Designing a minibinder against an Aha1-like domain

A proline is the landmark of this site, sitting in a target loop that lies against the binder's β-strands, with target helices alongside. The target is an Activator of Hsp90 ATPase homologue 1/2-like C-terminal domain-containing protein, and the binder is an 82-residue minibinder. All complexes here are models, so every binding outcome is computed rather than measured.

Target: MNQTVKPDTQGIVVEEIFPHAPEVIWKALTNGELIGRWLMAPTGFEAVVGNRFTFQTTPAGRWDGTIHCEVLEVAPNERLSYAWKGGHDSNVGYGAPLETVVTFSLSRAETGTRLRLVHSGFVLPANETAYRKMSEGWKKVVANLDRIAGEEASSKQLH

Starting binder: MKEPVTLNFIFADNPVEAIIEFDSETDKFLITVKFEDEGEKYEHEMRMTRKELIQWLRSLKNQPETKVDDEAFKEVMKRVEQ

Here is the predicted structure of the unmutated complex.
């Protein structure tokens, strides 16, 4: 992975082992309706390099709350990354400009699949508030991803 | 939903007013978000389908930056889901 990180940046890392096949997790990572159940509903998402899409969160200051994303890497059942850009130049603290990358990686584990999330490129101290809050949020989001992937796998088991 | 509904909450330490209206001509909701930060007033508009709005509200409720009265939130969700 050739992601560029400046010396004064920080990344968020969350790693969990899920009791699901990589294909099940991959569907939850790449299906827009499922993404809306564990993270936020994207507008215009397709798992295709170069695809631009958005998430909508709550506005702050002059920032309208829109997170602008672009798919950077797609390796089916293994790796998904996208740019995550938000904030507004006029904001200080929360809602200050973010230009970051979110990467999901899947690998085999003894009892399932290891998911590793890396959200990198937080410039400190400018992004300190966002870094701190998103660190907490990503832990919760990853737990939701496990639950949603499991629910989707069960709903596809017909007898 | 015939009349607008208002949700008041705290997001990132700022009081926020979200006014949610249904536009039957476009079959979409208009969400007007108002707040004041450091003495300046801000207003943002978002347009969403019912499905998108429900998902946005659920996401909002789950973010650590959000503080909202549970009963007020439930009432708004009931209005939007109708």
């Amino acid at each position: 992975m050739n992601q560029t990180v400046k010396p004064d940046t920080q990344g968020i890392v969350v790693e969990e082992i899920f009791p699901h096949a990589p294909e099940v997790i991959w569907k939850a990572l790449t299906n827009g309706e499922l993404i809306g159940r564990w993270l936020m509903a994207p507008t215009g998402f397709e798992a295709v390099v170069g695809n631009r899409f958005t998430f909508q969160t709550t506005p702050a200051g002059r920032w309208d709350g829109t997170i602008h994303c672009e798919v950077l890497e797609v390796a089916p059942n293994e790796r998904l990354s996208y740019a995550w850009k938000g904030g507004h130049d006029s904001n200080v603290g929360y809602g200050a400009p973010l230009e970051t990358v979110v990467t999901f990686s899947l690998s085999r584990a003894e009892t399932g699949t290891r998911l590793r999330l890396v959200h990198s490129g937080f410039v400190l101290p400018a992004n300190e508030t966002a870094y701190r809050k998103m660190s907490e949020g990503w832990k919760k989001v990853v737990a939701n991803l496990d639950r949603i992937a499991g629910e989707e796998a069960s709903s596809k088991q017909l007898h | 939903m015939k009349e607008p509904v208002t949700l008041n909450f705290i997001f990132a330490d700022n009081p926020v007013e979200a006014i949610i209206e249904f536009d039957s001509e476009t079959d979409k909701f208009l969400i007007t978000v108002k707040f004041e930060d450091e003495g300046e007033k801000y207003e943002h508009e978002m347009r969403m389908t019912r499905k998108e709005l429900i998902q946005w509200l659920r996401s909002l409720k789950n973010q650590p930056e959000t503080k909202v009265d549970d009963e007020a939130f439930k009432e708004v969700m009931k209005r939007v889901e109708q």

All substitutions are in the binder. Each design is built on and compared with the current lead, initially the starting binder.

1. F35H with S59G gives a large predicted gain and becomes the current lead. On strand 3, F35 lay across target P59, A60 and G61, whereas histidine keeps A60 and hydrogen bonds to the G61 backbone. In helix 1, glycine gives up most of serine's contact with target M40, which binder Q63 picks up. A polar ring plausibly suits exposed loop backbone, though either substitution could be responsible.

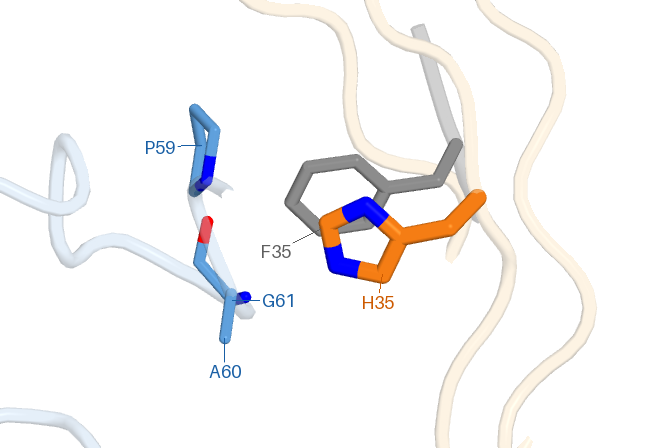
F35H, with the old side chain gray, the new one orange, and target P59, A60 and G61 blue. These views use one predicted model apiece and draw its polar contacts as dashes; only those that persist from model to model count as bonds in the text.

2. A12G with N62Q is a far poorer predicted binder. Loop residue 12 loses the methyl group that touched target Y94 and K133, and neighboring binder D13 loses its salt bridge to K133. In helix 1, N62 hydrogen bonded to the backbone of target R37 and L39, but the longer glutamine holds only L39.

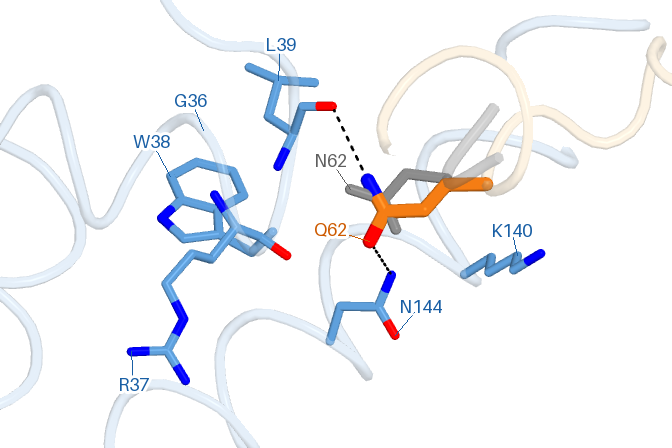
N62Q beside target R37, W38, L39 and N144.

3. F9V with Y42K is strongly disfavored by the calculation. On strand 1, valine appears too short to reach target T58 as F9 did. On strand 4, a ring resting against target G61 and R62 gives way to a positive charge near that arginine, a likely source of repulsion.

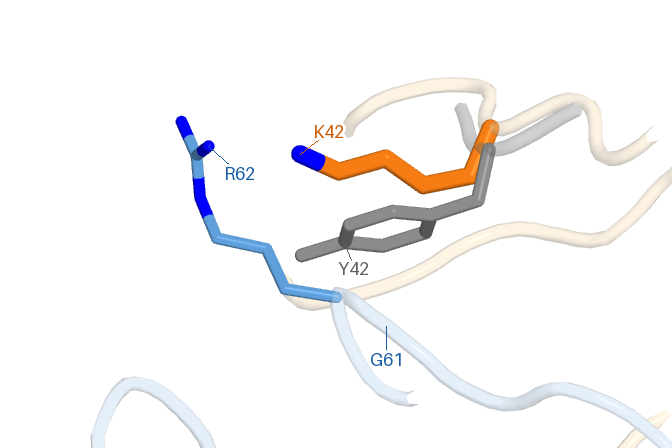
Y42K with target G61 and R62.

4. F9W with A12V produces a predicted loss. Tryptophan still covers target T58 and adds a hydrogen bond to it, while valine retains alanine's partners, target Y94 and K133. Binder M46 leaves target P59, but other contacts form, so the cause is unclear.

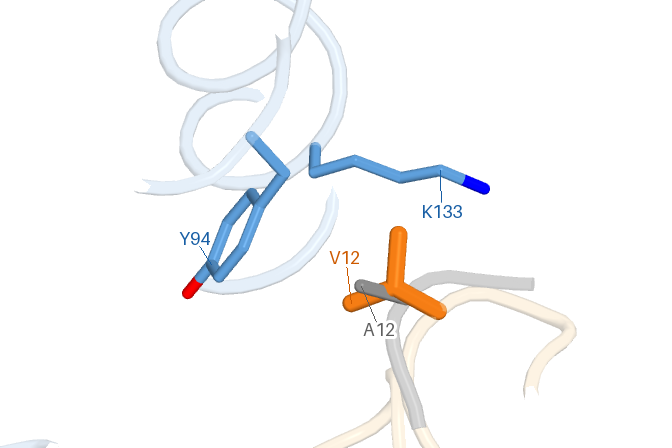
A12V next to target Y94 and K133.

5. A12Y with K51E makes a poorer predicted binder. Tyrosine meets the same target residues as alanine, Y94 and K133, while binder E65 loses touch with K133. The charge reversal in helix 1 removes K51's salt bridge to target E33, which may account for some of the cost.

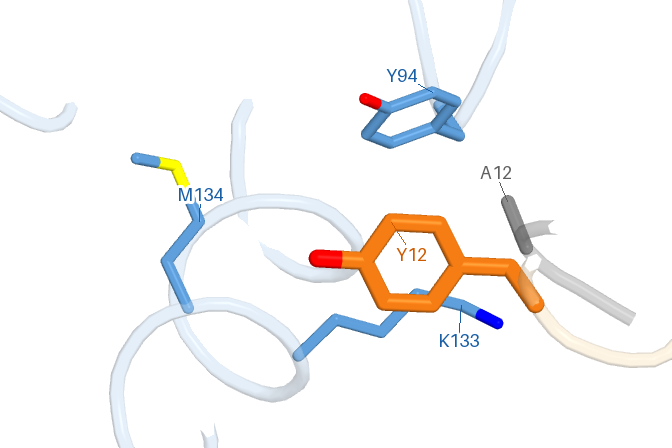
A12Y among target Y94, K133 and M134.

6. F11Y with D13N is disfavored by the calculation. On strand 1, tyrosine preserves the ring's contacts with target T58 and Y94 and adds a hydrogen bond to T57. Neutral N13 only grazes target K133, where aspartate formed a salt bridge. The two effects cannot be separated here.

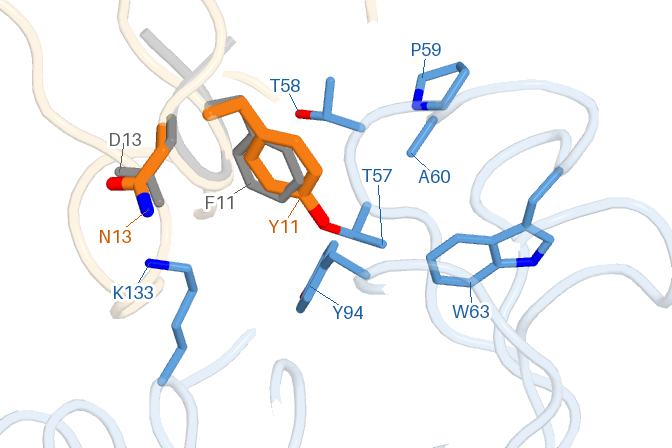
F11Y and D13N with target T57, T58, Y94 and K133.

7. H35W with Y42F brings a large predicted loss. Tryptophan lies against target P59 and G61 without histidine's backbone hydrogen bond, and F42 keeps target R62 but loses G61. Binder H44 also loses its hydrogen bond to G61 and its contact with R62. Greasier rings seem a poor exchange for polar recognition of this loop.

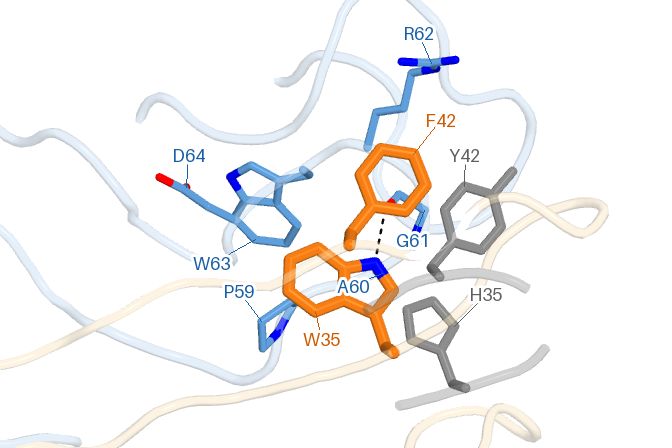
H35W and Y42F along the target loop from P59 to D64.

8. D37V with K61L is a better predicted binder and takes over as the current lead. Neither original residue had a lasting target contact. Now V37 on strand 3 brushes target G61, and L61 in helix 1 hydrogen bonds through its backbone to target K140. Binder N62 also settles against target L39 and bonds to N144, so the benefit may come from how the helix sits.

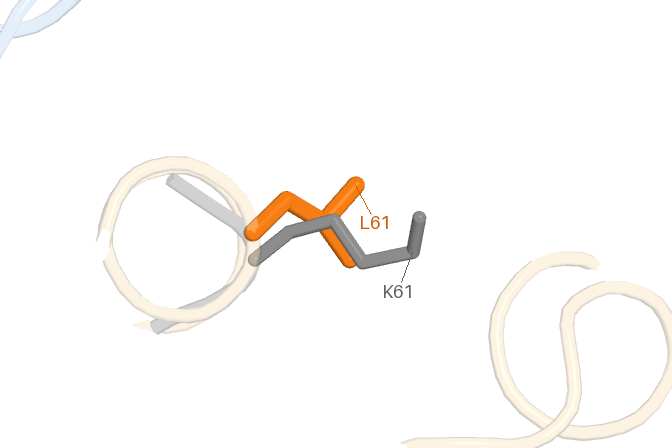
K61L, with no target residue near enough to draw.

9. N62M with E65W results in a predicted loss. Methionine cannot reproduce asparagine's hydrogen bonds to target N144 and the backbone of R37 and L39, and merely skims that patch. In the following binder loop, tryptophan abandons E65's contacts with target Y94 and K133 for a faint one with T57.

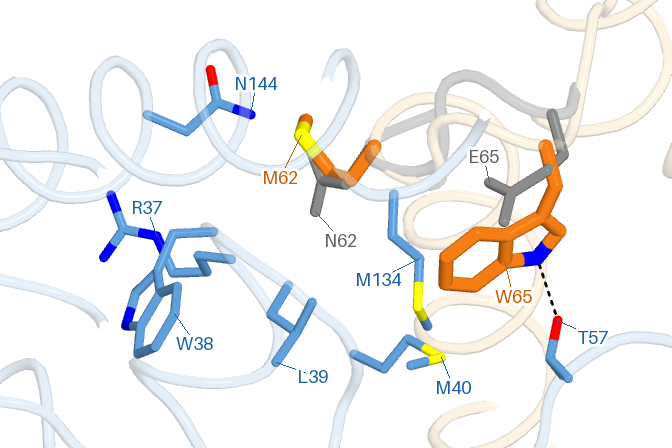
N62M and E65W with target R37, L39, T57 and N144.

10. F11N with D13Q leaves predicted binding about unchanged, and the current lead stays. Asparagine still contacts target T58 and Y94, while glutamine swaps the salt bridge with target K133 for a hydrogen bond to R132. Neither the ring nor the charge looks indispensable, although new contacts from binder P64 to target M134 and W138 may compensate.

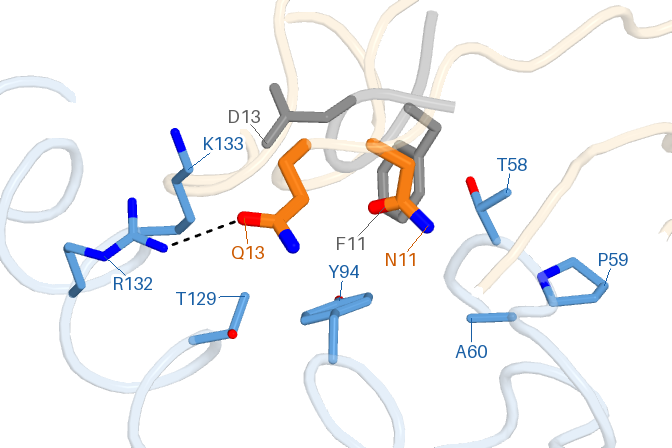
F11N and D13Q near target T58, Y94, R132 and K133.

11. P64G with V76A is favored by the calculation, and both are carried forward. Loop residue P64 rested on target G137, whereas glycine only lightly touches G137 and K140. Position 76 in helix 2 has no stable target contact in either form. Binder V16 gains target T58, but the contacts offer little explanation.

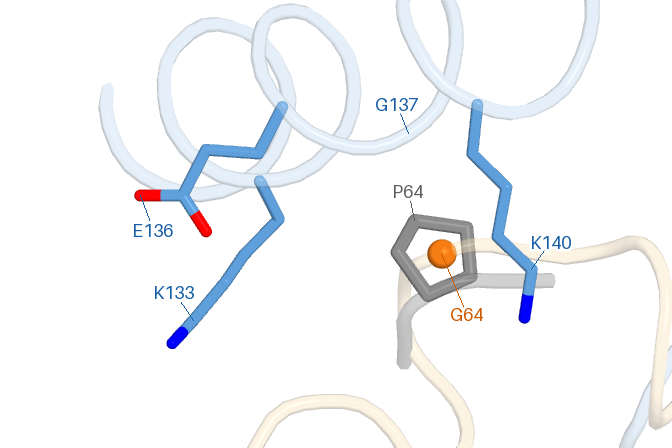
P64G beside target G137 and K140.

12. F9M with D13W is a poorer predicted binder. Flexible methionine fails to hold the ring's place on target T58, and tryptophan replaces the salt bridge with glancing contacts to target T129, K133 and E136. Hydrogen bonds from binder L61 to target K140 and binder Q63 to target T57 also disappear, suggesting a wider shift.

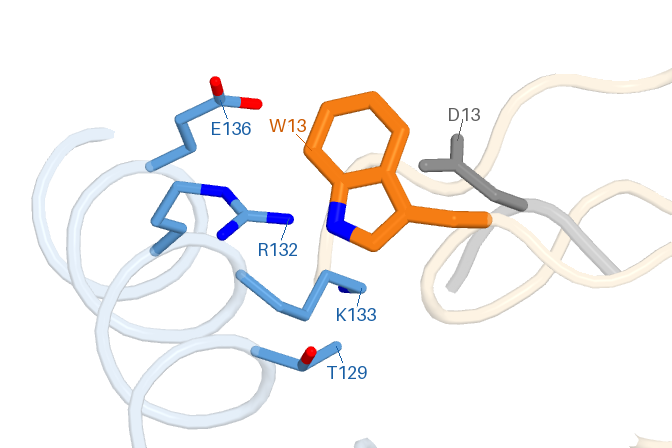
D13W with target T129, R132, K133 and E136.

13. A12S with Y42H comes out as a predicted loss. Serine touches target Y94 as alanine did. Histidine adds a hydrogen bond to the backbone of target G61 but gives up R62, hinting that tyrosine's broad face against the arginine is worth more.

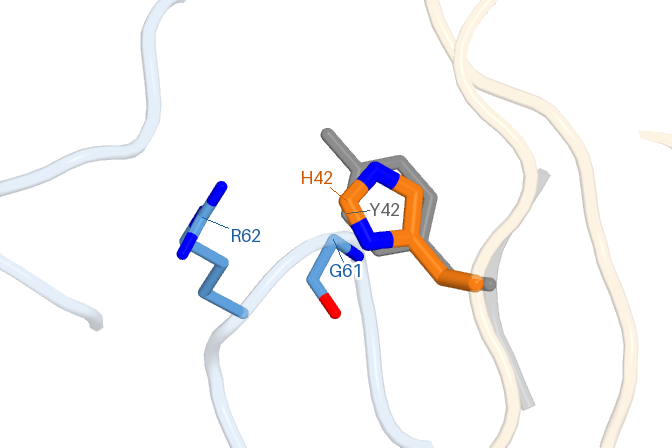
Y42H next to target G61 and R62.

14. K67E with A72D yields a predicted gain and becomes the current lead. Neither position, in a loop and helix 2 respectively, holds a target contact before or after. Elsewhere, binder W56 replaces V16 on target T58, and binder E65 regains target K133. Added negative charge might suit a site rich in lysine and arginine, but no direct contact establishes that.

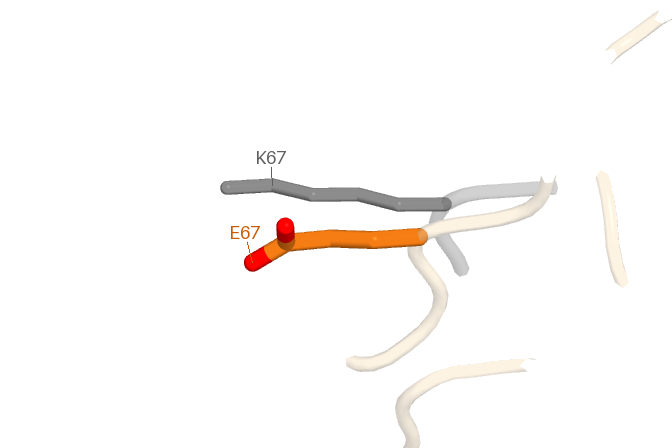
K67E, with no target residue within drawing distance.

15. R58T with N62T is disfavored by the calculation. Position 58 in helix 1 only grazes target G36 either way. T62 keeps the hydrogen bond to the target L39 backbone and adds contact with W38, but loses the bond to N144. Asparagine's amide seems better able to bridge both partners.

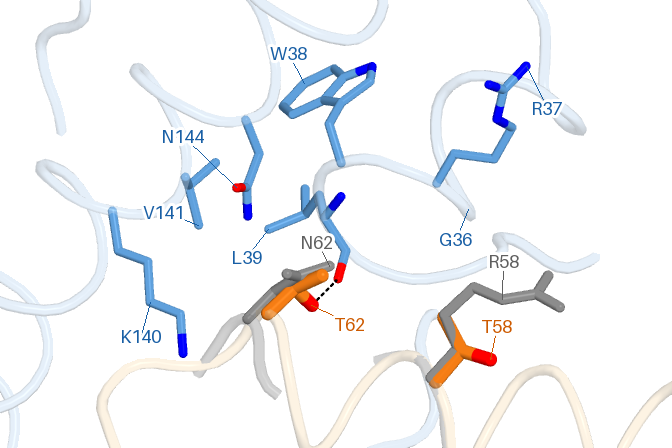
R58T and N62T with target G36, W38, L39 and N144.

16. F9R with L61V makes a far poorer predicted binder. Arginine loses the ring's contact with target T58, while valine retains the backbone hydrogen bond to target K140, making position 9 the likelier cause. Binder Y42 also leaves target R62, and binder Q63 and E65 lose their respective hydrogen bonds to target T57 and Y94.

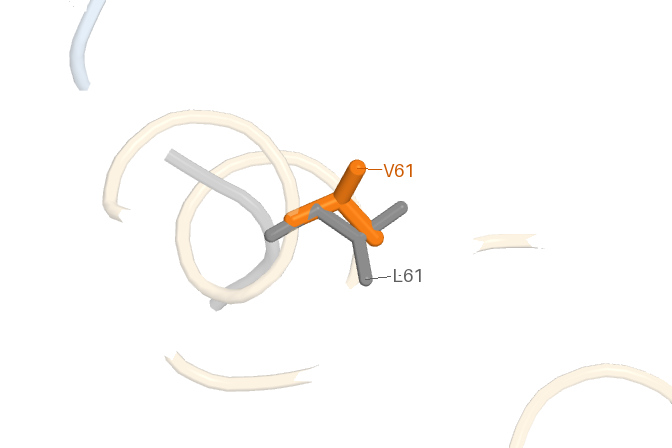
L61V, with no target residue close enough to show.

17. A12V with M46W gives a predicted loss. Valine adds target K133 to alanine's contact with Y94, and tryptophan on strand 4 covers target Q56 and P59 as methionine did. However, binder W56 loses target T58 and its hydrogen bond to the T57 backbone, and binder E65 loses its bond to Y94. The extra bulk may displace these neighbors.

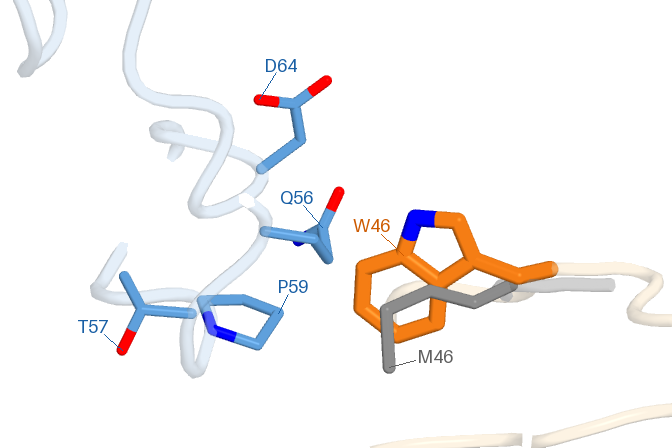
M46W among target Q56, T57, P59 and D64.

The best overall is design 14, a far better predicted binder than the start, with a confidently modeled interface. It carries F35H, D37V, S59G, K61L, P64G, K67E, A72D and V76A.

Final binder: MKEPVTLNFIFADNPVEAIIEFDSETDKFLITVKHEVEGEKYEHEMRMTRKELIQWLRGLLNQGETEVDDEDFKEAMKRVEQ

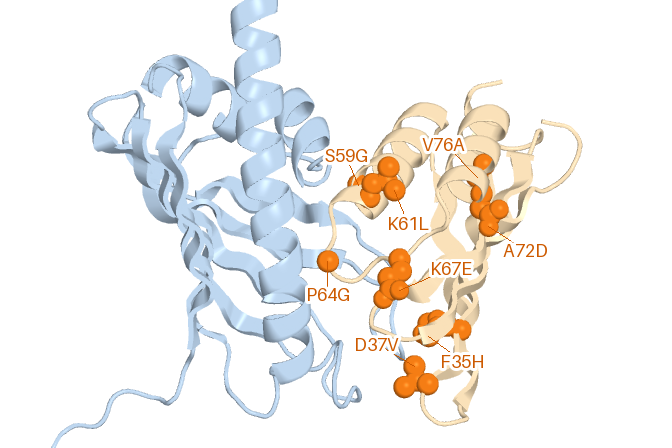
The final complex, with the target pale blue, the binder pale orange and side chains that differ from the start as orange spheres.

Because the substitutions came in pairs, preferences at single positions are inferences. Along the target loop from T58 to R62, the predictions favor rings combined with hydrogen bonds to the backbone. Binder F9 rests on target T58, binder H35 and H44 bond to target G61, and binder Y42 spans target G61 and R62. Binder V33, M46 and W56 supply hydrophobic packing around target Q56 to P59.

Beside target Y94, the predictions favor alanine at binder position 12, while binder positions 11 and 13 tolerate a pair of amides. At the target helices they favor binder N62, linking target L39 and N144, and a backbone hydrogen bond from binder L61 to target K140. A more acidic surface outside the contact area may also help. They disfavor replacing binder F9 or N62, placing a positive charge beside target R62, and introducing tryptophan at any of the interface positions where it was tried.